Interviewer: The target is a tail protein from Gammaproteobacteria, or possibly one domain of it. Where is the site?

Designer: It runs along an extended stretch near the C-terminus and across neighboring helices, strands and loops. All structures and outcomes here come from computation, not measurement.

Interviewer: The target sequence is: MNQLKALTSYLLERKLVPAEQLHAGAQQLDLQLAWTQTELGLHMGNLRYRALFDLDDYSGHPGRLMALAGSWLEAKDPGRHLFALPAPTLTVKQKVPGSDLLDVSLALEFVEPLYLTEDAAGEIEVFGKTWSFQPHDLWVAEQGDVVVQGSTLP

The starting minibinder, 67 residues long, is: RRIPLPVDDRRDTLRTLERIADRASADALITVNFVSRGGRRRSVTFRNGDRRFGIYEALQNVRPADQ

This is the structural model for those sequences.
């Protein structure tokens, strides 16, 4: 879950609360299957999950947190509309009635692709081959192109 | 035949993919090809009429923008 880790690191870097007061986790993991073989491995599908960031005793403005998260999303995850991912939500509760300190929960959803690597010693069998899961093989392109077949304008 | 695709910034990649897709018919087959530094290759293929998963999947092969 690369996006969860990256946003956690970003929020910690901004020093919104001490590190022990930031709690980040994922829930409601869903796999949207695709099963597309590629030269680098099997794209099994897209992992959709709900990320929750709890900030205890937050003393800042809730809008500041939303601005930081929103600007991060614009830069790091610009294609969110393609999956109709819901807007981030913020739940705010006073820690003590009348206190300036807030318990804040930031919730949003992410989609991340999952790949299987062909591996004779792997435990996953599909399409007449054996595969293993490799969640840490980050792949970054240096070149790209697009081919369109059957393109006709209406 | 092969349309260059910027891969330095996901925002530029997204903009380019959407522009290409908007000019293609719904039944067109779109293939997005990537090559890594070590010569490793990856392709994402989709029908333009059902392009949302394919475009987002393609973006995951591109470096996130700096803030």
């Amino acid at each position: 879950m690369n996006q969860l880790k990256a946003l956690t690191s970003y929020l910690l870097e901004r020093k919104l609360v001490p590190a022990e007061q930031l709690h980040a986790g994922a829930q409601q993991l869903d796999l949207q299957l695709a099963w597309t073989q590629t030269e680098l491995g099997l794209h099994m599908g897209n992992l959709r999950y709900r990320a929750l960031f709890d900030l205890d005793d937050y003393s800042g403005h809730p809008g500041r947190l939303m601005a930081l998260a929103g600007s991060w999303l614009e830069a790091k995850d610009p294609g969110r509309h393609l999956f109709a991912l819901p807007a981030p939500t913020l739940t705010v509760k006073q820690k003590v009635p009348g206190s300036d300190l807030l318990d804040v929960s930031l919730a949003l959803e992410f989609v991340e692709p999952l790949y299987l690597t062909e591996d004779a010693a792997g435990e996953i069998e599909v399409f007449g081959k054996t595969w293993s899961f490799q969640p840490h093989d980050l792949w970054v392109a240096e070149q790209g192109d697009v081919v369109v077949q059957g393109s006709t304008l209406p | 035949r092969r349309i260059p695709l910027p891969v330095d910034d996901r925002r530029d990649t997204l903009r380019t993919l959407e522009r290409i897709a908007d000019r293609a018919s719904a039944d067109a087959l779109i293939t997005v090809n990537f090559v890594s530094r070590g010569g490793r290759r990856r392709s994402v293929t989709f029908r333009n009429g059902d392009r949302r998963f394919g475009i987002y999947e393609a973006l995951q092969n591109v470096r996130p923008a700096d803030q």

Each round makes replacements in the current lead, the best binder so far. How do R to E at position 2 and E to A at position 18 fare?

Designer: Binder R2 touches target V147 and forms a salt bridge with D145, while E18, in the binder's first helix, hydrogen-bonds to target H81. The variant is predicted to fare about equally, so the lead stays. E2 faces a like charge and A18 has no steady contact, suggesting neither polar link is essential.

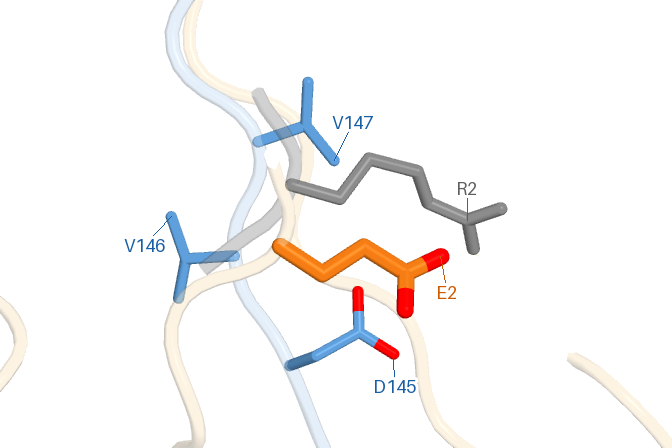
R to E at position 2 beside target D145 and V147, with the old side chain gray, the new one orange and target residues blue. In every panel, a dashed line is a polar contact in that particular model; the description keeps to bonds found in a majority of the models.

Interviewer: What happens to binding with A to V at position 24?

Designer: This loop alanine grazes target V148 and S151 through L153. Predicted binding stays put, as does the lead. Valine rests against V148, apparently adding too little to matter.

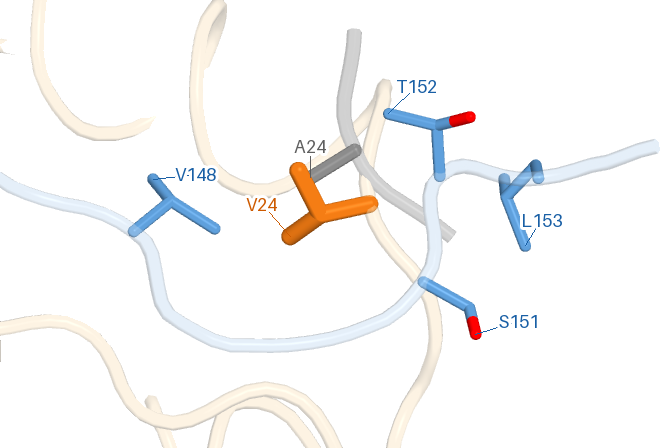
A to V at position 24, near target V148 and T152.

Interviewer: Do L to F at position 5 and R to T at position 40 damage binding?

Designer: Binder L5 lies along target G144 through V146, and R40, in the binder's second strand, meets target L40 and W139. Modelled binding is stable, and neither replacement is kept. F5 preserves the contacts, including a backbone hydrogen bond to G144, while T40 only skims W139, so the arginine seems dispensable.

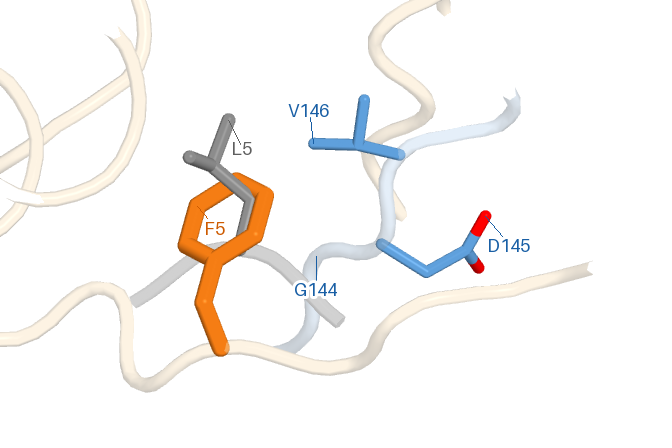
L to F at position 5, along target G144 through V146.

Interviewer: How do D to N at position 27 and A to V at position 28 compare?

Designer: In this binder loop, D27 has no steady partner and A28 brushes target V148 through S151. The prediction is about equal, leaving the lead unchanged. N27 stays free, and V28 reaches target V148 without evident benefit.

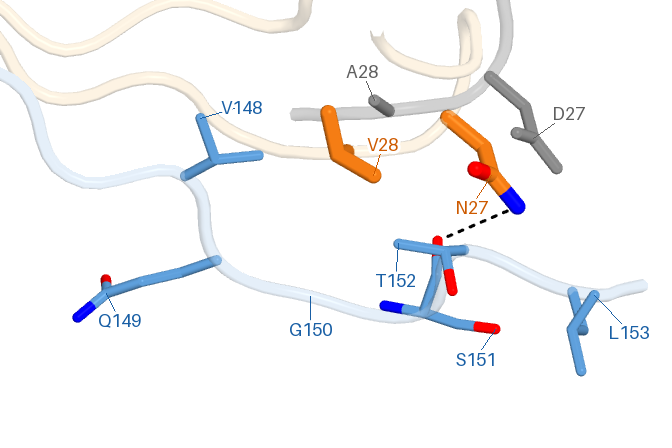
D to N at position 27 and A to V at position 28, near target V148 through L153.

Interviewer: What follows from Y to F at position 56 and N to F at position 61?

Designer: Both sit in the binder's second helix. Y56 touches target G79, L82, F83 and V111, hydrogen-bonding to D77 and the V111 backbone. N61 touches target W139 and bonds backbone to backbone with A141. Predicted binding increases, and this becomes the current lead. F56 nestles against target F83, V111 and P113, while F61 keeps its backbone bond and meets target L40. These nonpolar surfaces probably suit phenylalanine, though neither replacement can be credited alone.

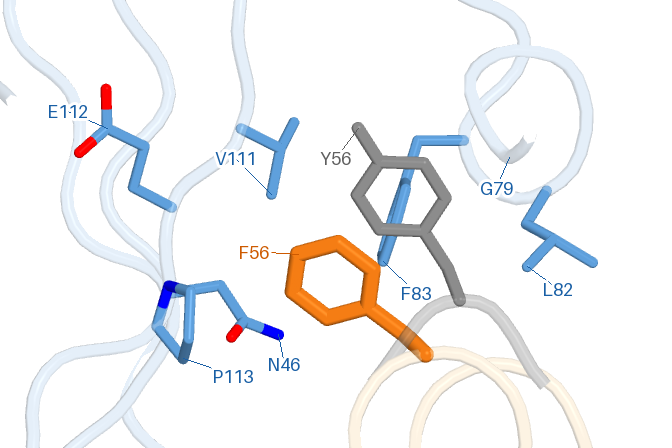
Y to F at position 56, among target F83, V111 and P113.

Interviewer: Is binding harmed by A to V at position 24 with P to N at position 64?

Designer: Binder A24 grazes target V148 and T152, and P64, in the binder's tail, leans on target K76. Computed binding improves, and both carry forward. V24 contacts its two neighbors more fully, N64 hydrogen-bonds to the K76 backbone, and binder D66 gains a salt bridge with K76. Valine alone made little difference earlier, which points toward the asparagine, but that was in a different lead.

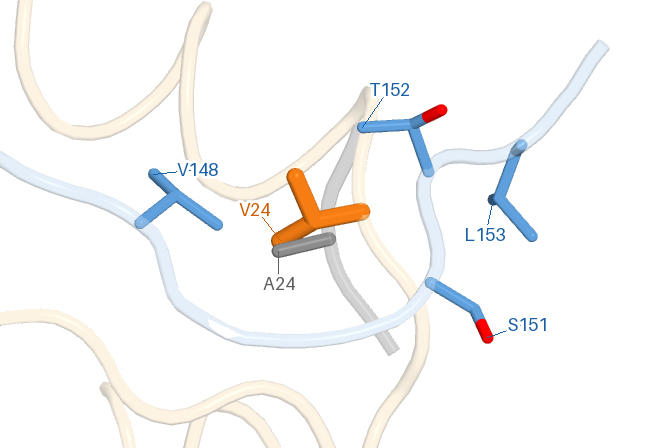
A to V at position 24, beside target V148 and T152.

Interviewer: How does the design fare with S to N at position 36 and Q to P at position 60?

Designer: S36, in the binder's first strand, touches target W139, and Q60, in its second helix, meets target L40 and P113. It fares far worse in the prediction and is dropped. The W139 and L40 contacts survive, but the P113 contact and both new links to K76 go. Proline lacks a backbone amide hydrogen and may distort the helix, although N36 could contribute.

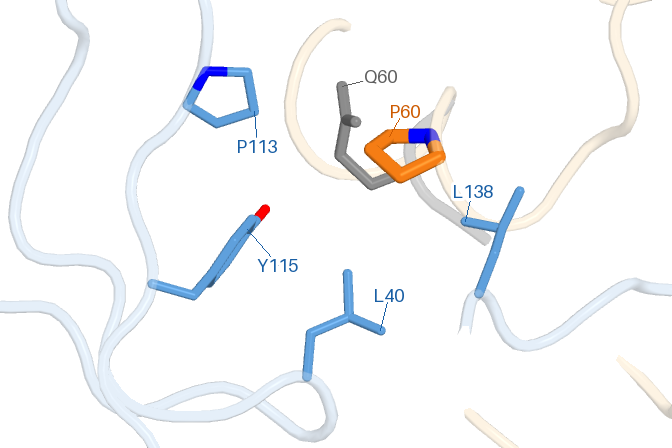
Q to P at position 60, near target L40 and P113.

Interviewer: What do L to V at position 14 and V to F at position 24 do to binding?

Designer: L14, in the binder's first helix, rests on target P78 and H81, and binder V24 on target V148 and T152. Binding is expected to stay put, so the lead stands. V14 nearly loses contact, while F24 keeps the same partners. Neither position seems very demanding about size.

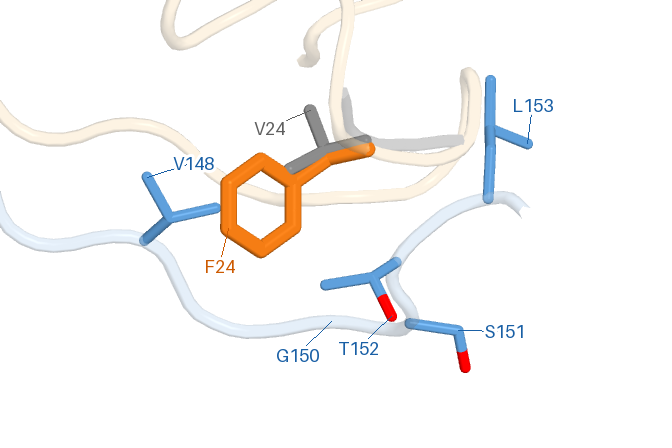
V to F at position 24, beside target V148 and T152.

Interviewer: Does binding suffer with R to V at position 10 and R to F at position 11?

Designer: Both first-helix arginines touch target P78, and R11 also reaches target A75. Predicted binding does suffer, so the arginines stay. Both new residues still meet P78, but binder L14 and E18 lose target H81. The helix may shift, though the contacts don't settle the cause.

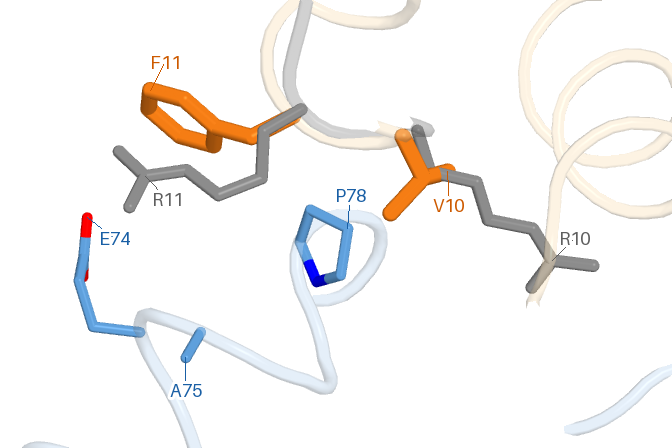
R to V at position 10 and R to F at position 11, near target E74, A75 and P78.

Interviewer: How does F to Q at position 53 fare against the current lead?

Designer: F53, in the binder's second helix, lies against target Q32 and F83. The variant is predicted to fare better and takes the lead. Q53 hydrogen-bonds to target N46, which binder F56 now touches too, and binder R52 reaches target F83. An amide probably suits this polar edge of the hydrophobic patch better than a ring does.

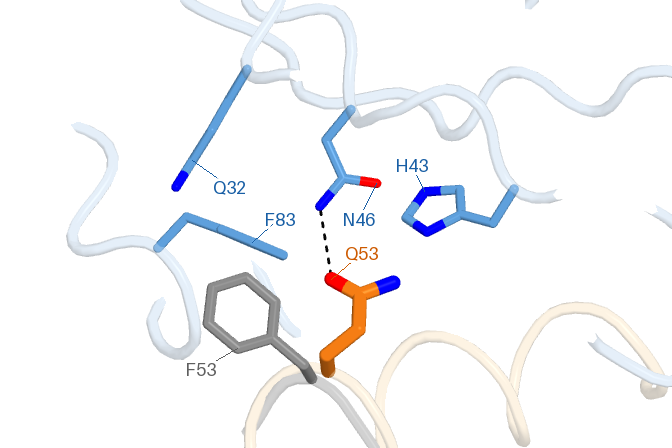
F to Q at position 53, among target Q32, N46 and F83.

Interviewer: What happens with V to K at position 32 and S to K at position 36?

Designer: On the binder's first strand, V32 contacts target V146 and S36 contacts target W139. Modelled binding decreases, and the pair is discarded. K36 still meets W139, but K32 scarcely reaches target D145 and V146. Placing charges beside hydrophobic side chains is a plausible cost.

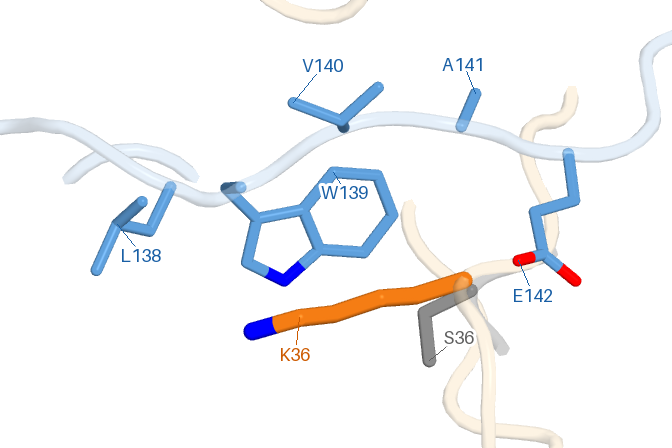
S to K at position 36, beside target L138 through E142.

Interviewer: Do F to E at position 34 and Q to L at position 60 hurt binding?

Designer: F34, on that same strand, covers target W139 and A141, while binder Q60 touches target L40 and P113. They do, by prediction, so neither is kept. E34 retains its partners, and L60 trades target L40 for Y115. A carboxylate on a nonpolar surface is probably unfavorable, but the leucine may share the blame.

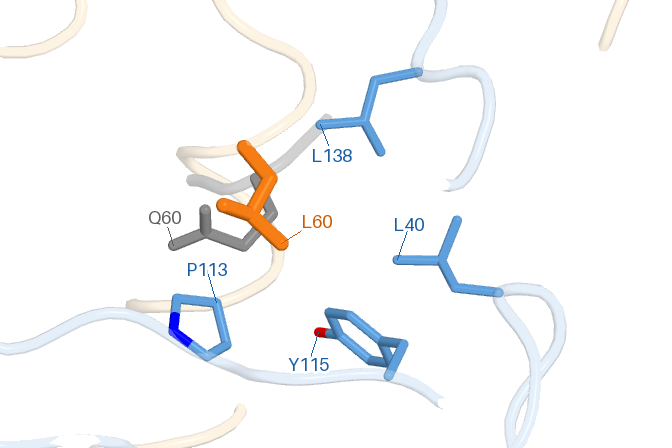
Q to L at position 60, near target L40, P113 and Y115.

Interviewer: How do L to A at position 5 and R to G at position 42 fare?

Designer: L5, in the binder's opening loop, lines target G144 through V146, and R42, in its second strand, touches target E39 and W139. The computed result is about equal, and the lead holds. G42 makes only faint contact, while A5 loses V146 but keeps the backbone bond to G144, which may matter more than the side chain.

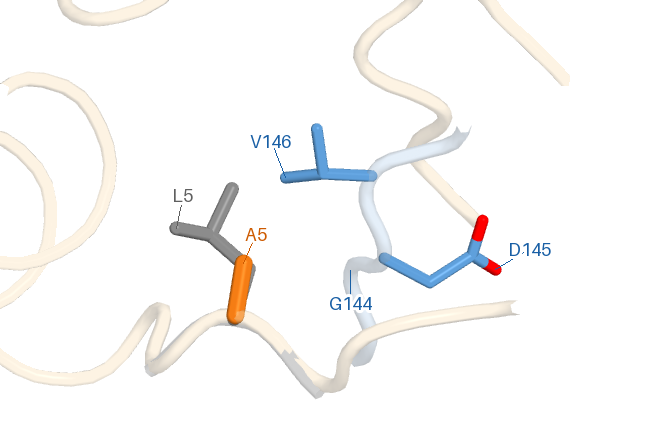
L to A at position 5, along target G144 through V146.

Interviewer: What does E to D at position 57 do to binding?

Designer: E57, in the binder's second helix, rests against target T38. Predicted binding decreases, so glutamate stays. D57 gives up T38 and hydrogen-bonds to target Y115. With the charge unchanged, the shorter reach or aspartate's lower helix propensity likely outweighs the new bond.

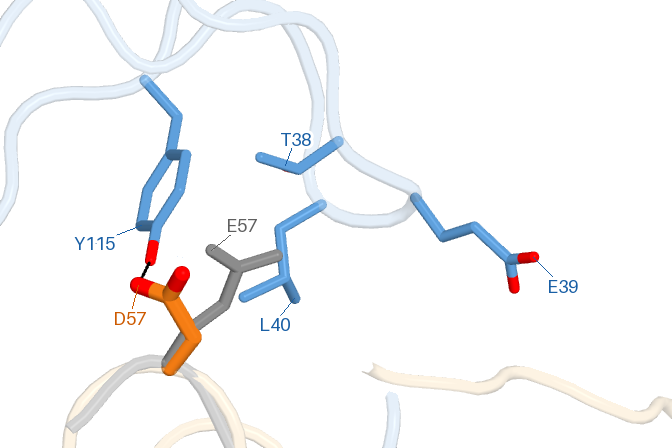
E to D at position 57, near target T38 and Y115.

Interviewer: Is there any damage from P to Y at position 4 and E to I at position 57?

Designer: P4, in the binder's opening loop, skims target G144 and D145, and binder E57 touches target T38. Modelled binding suffers greatly, and both are rejected. Y4 hardly engages, I57 meets target H43, and binder R52 and Q60 lose target F83 and L40, respectively. A branched, uncharged residue may reseat the helix, though its effect isn't isolated.

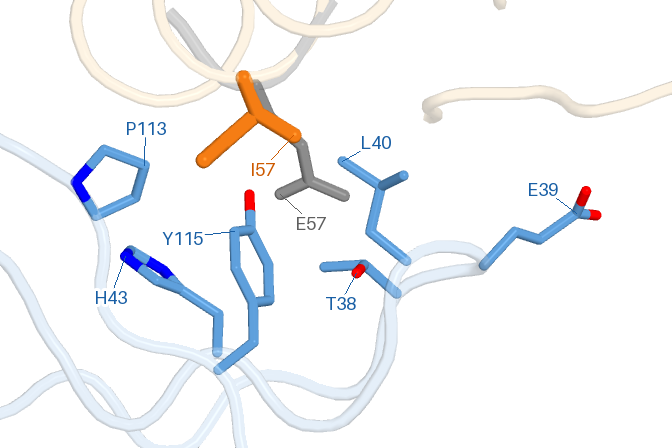
E to I at position 57, near target T38, L40 and H43.

Interviewer: How do E to L at position 18 and L to V at position 29 compare with the current lead?

Designer: Binder E18 hydrogen-bonds to target H81, and L29, in the binder's first strand, pairs with the backbone of target Q149. They are predicted to fare about equally and aren't adopted. L18 merely brushes target L82, again suggesting the H81 bond is optional. V29 keeps the backbone pairing.

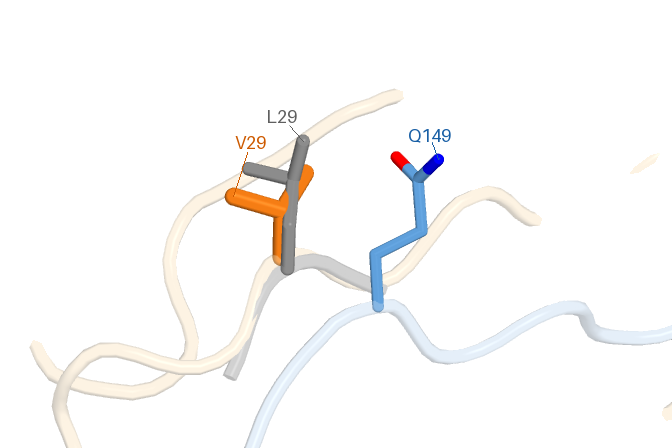
L to V at position 29, opposite target Q149.

Interviewer: What happens to binding with F to I at position 56?

Designer: Binder F56 sits among target N46, F83, V111 and P113. Computed binding decreases, so phenylalanine remains. Isoleucine reaches only target L82 and F83. Hydrophobicity alone seems insufficient without a flat ring to span the patch.

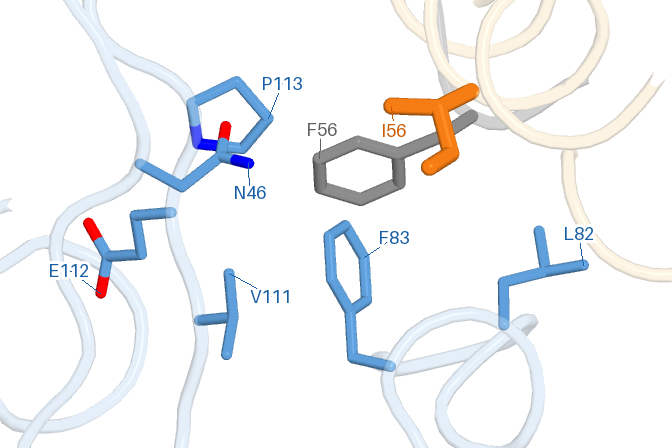
F to I at position 56, among target L82, F83, V111 and P113.

Interviewer: Do V to S at position 7 and Q to E at position 53 damage binding?

Designer: V7, in the binder's opening loop, lies over target A141 through Q143, and binder Q53 bonds to target N46. Predicted binding suffers, and the lead is retained. S7 hydrogen-bonds to the backbone of target E142 and Q143, and E53 still bonds to N46. Lost nonpolar contact or the added charge could be responsible.

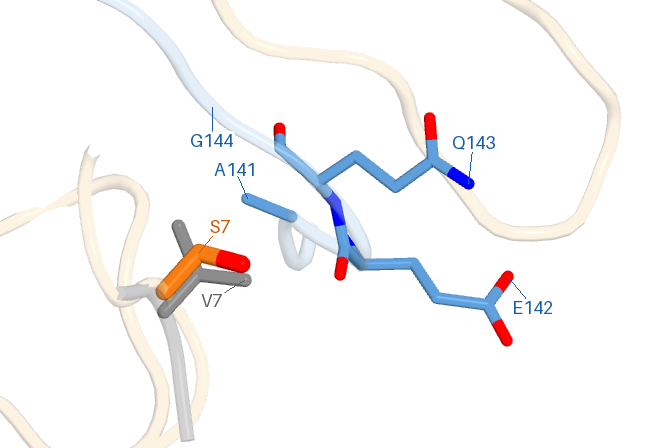
V to S at position 7, beside target A141 through G144.

Interviewer: Which design is best overall?

Designer: The one carrying V24, Q53, F56, F61 and N64. It is predicted to bind far better than the start, with a confidently modelled interface.

Its sequence is: RRIPLPVDDRRDTLRTLERIADRVSADALITVNFVSRGGRRRSVTFRNGDRRQGIFEALQFVRNADQ

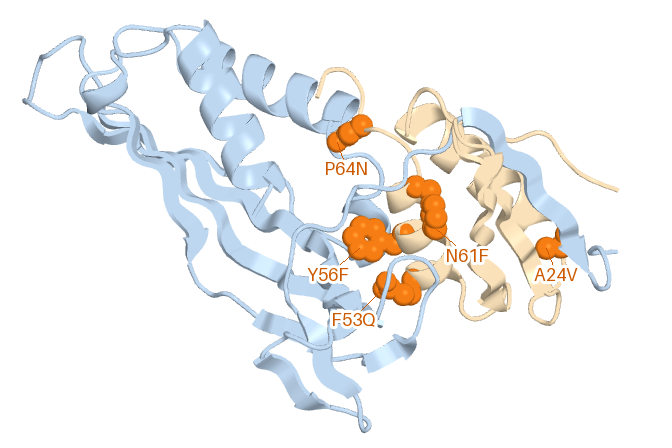
The final complex, with the target pale blue, the binder pale orange and side chains that differ from the start as orange spheres.

Interviewer: So what does this target want from a binder?

Designer: The predictions favor backbone pairing along target E142 through Q149, supplied by binder positions 3, 5, 29, 31, 33 and 35. In the second helix, they favor phenylalanine at 56 against target F83, V111 and P113, glutamine at 53 for target N46, and glutamate at 57. Evidence from paired replacements also supports phenylalanine at 61, asparagine at 64 beside target K76, and nonpolar residues at 7, 32 and 34. Binder positions 2, 5, 18, 24, 29, 40 and 42 appear tolerant.

They disfavor isoleucine at 56 and aspartate at 57. Less certainly, because these came in pairs, they argue against proline at 60, isoleucine at 57, replacing both arginines at 10 and 11 with nonpolar residues, and putting charges on the first strand where it faces target W139, A141 and V146.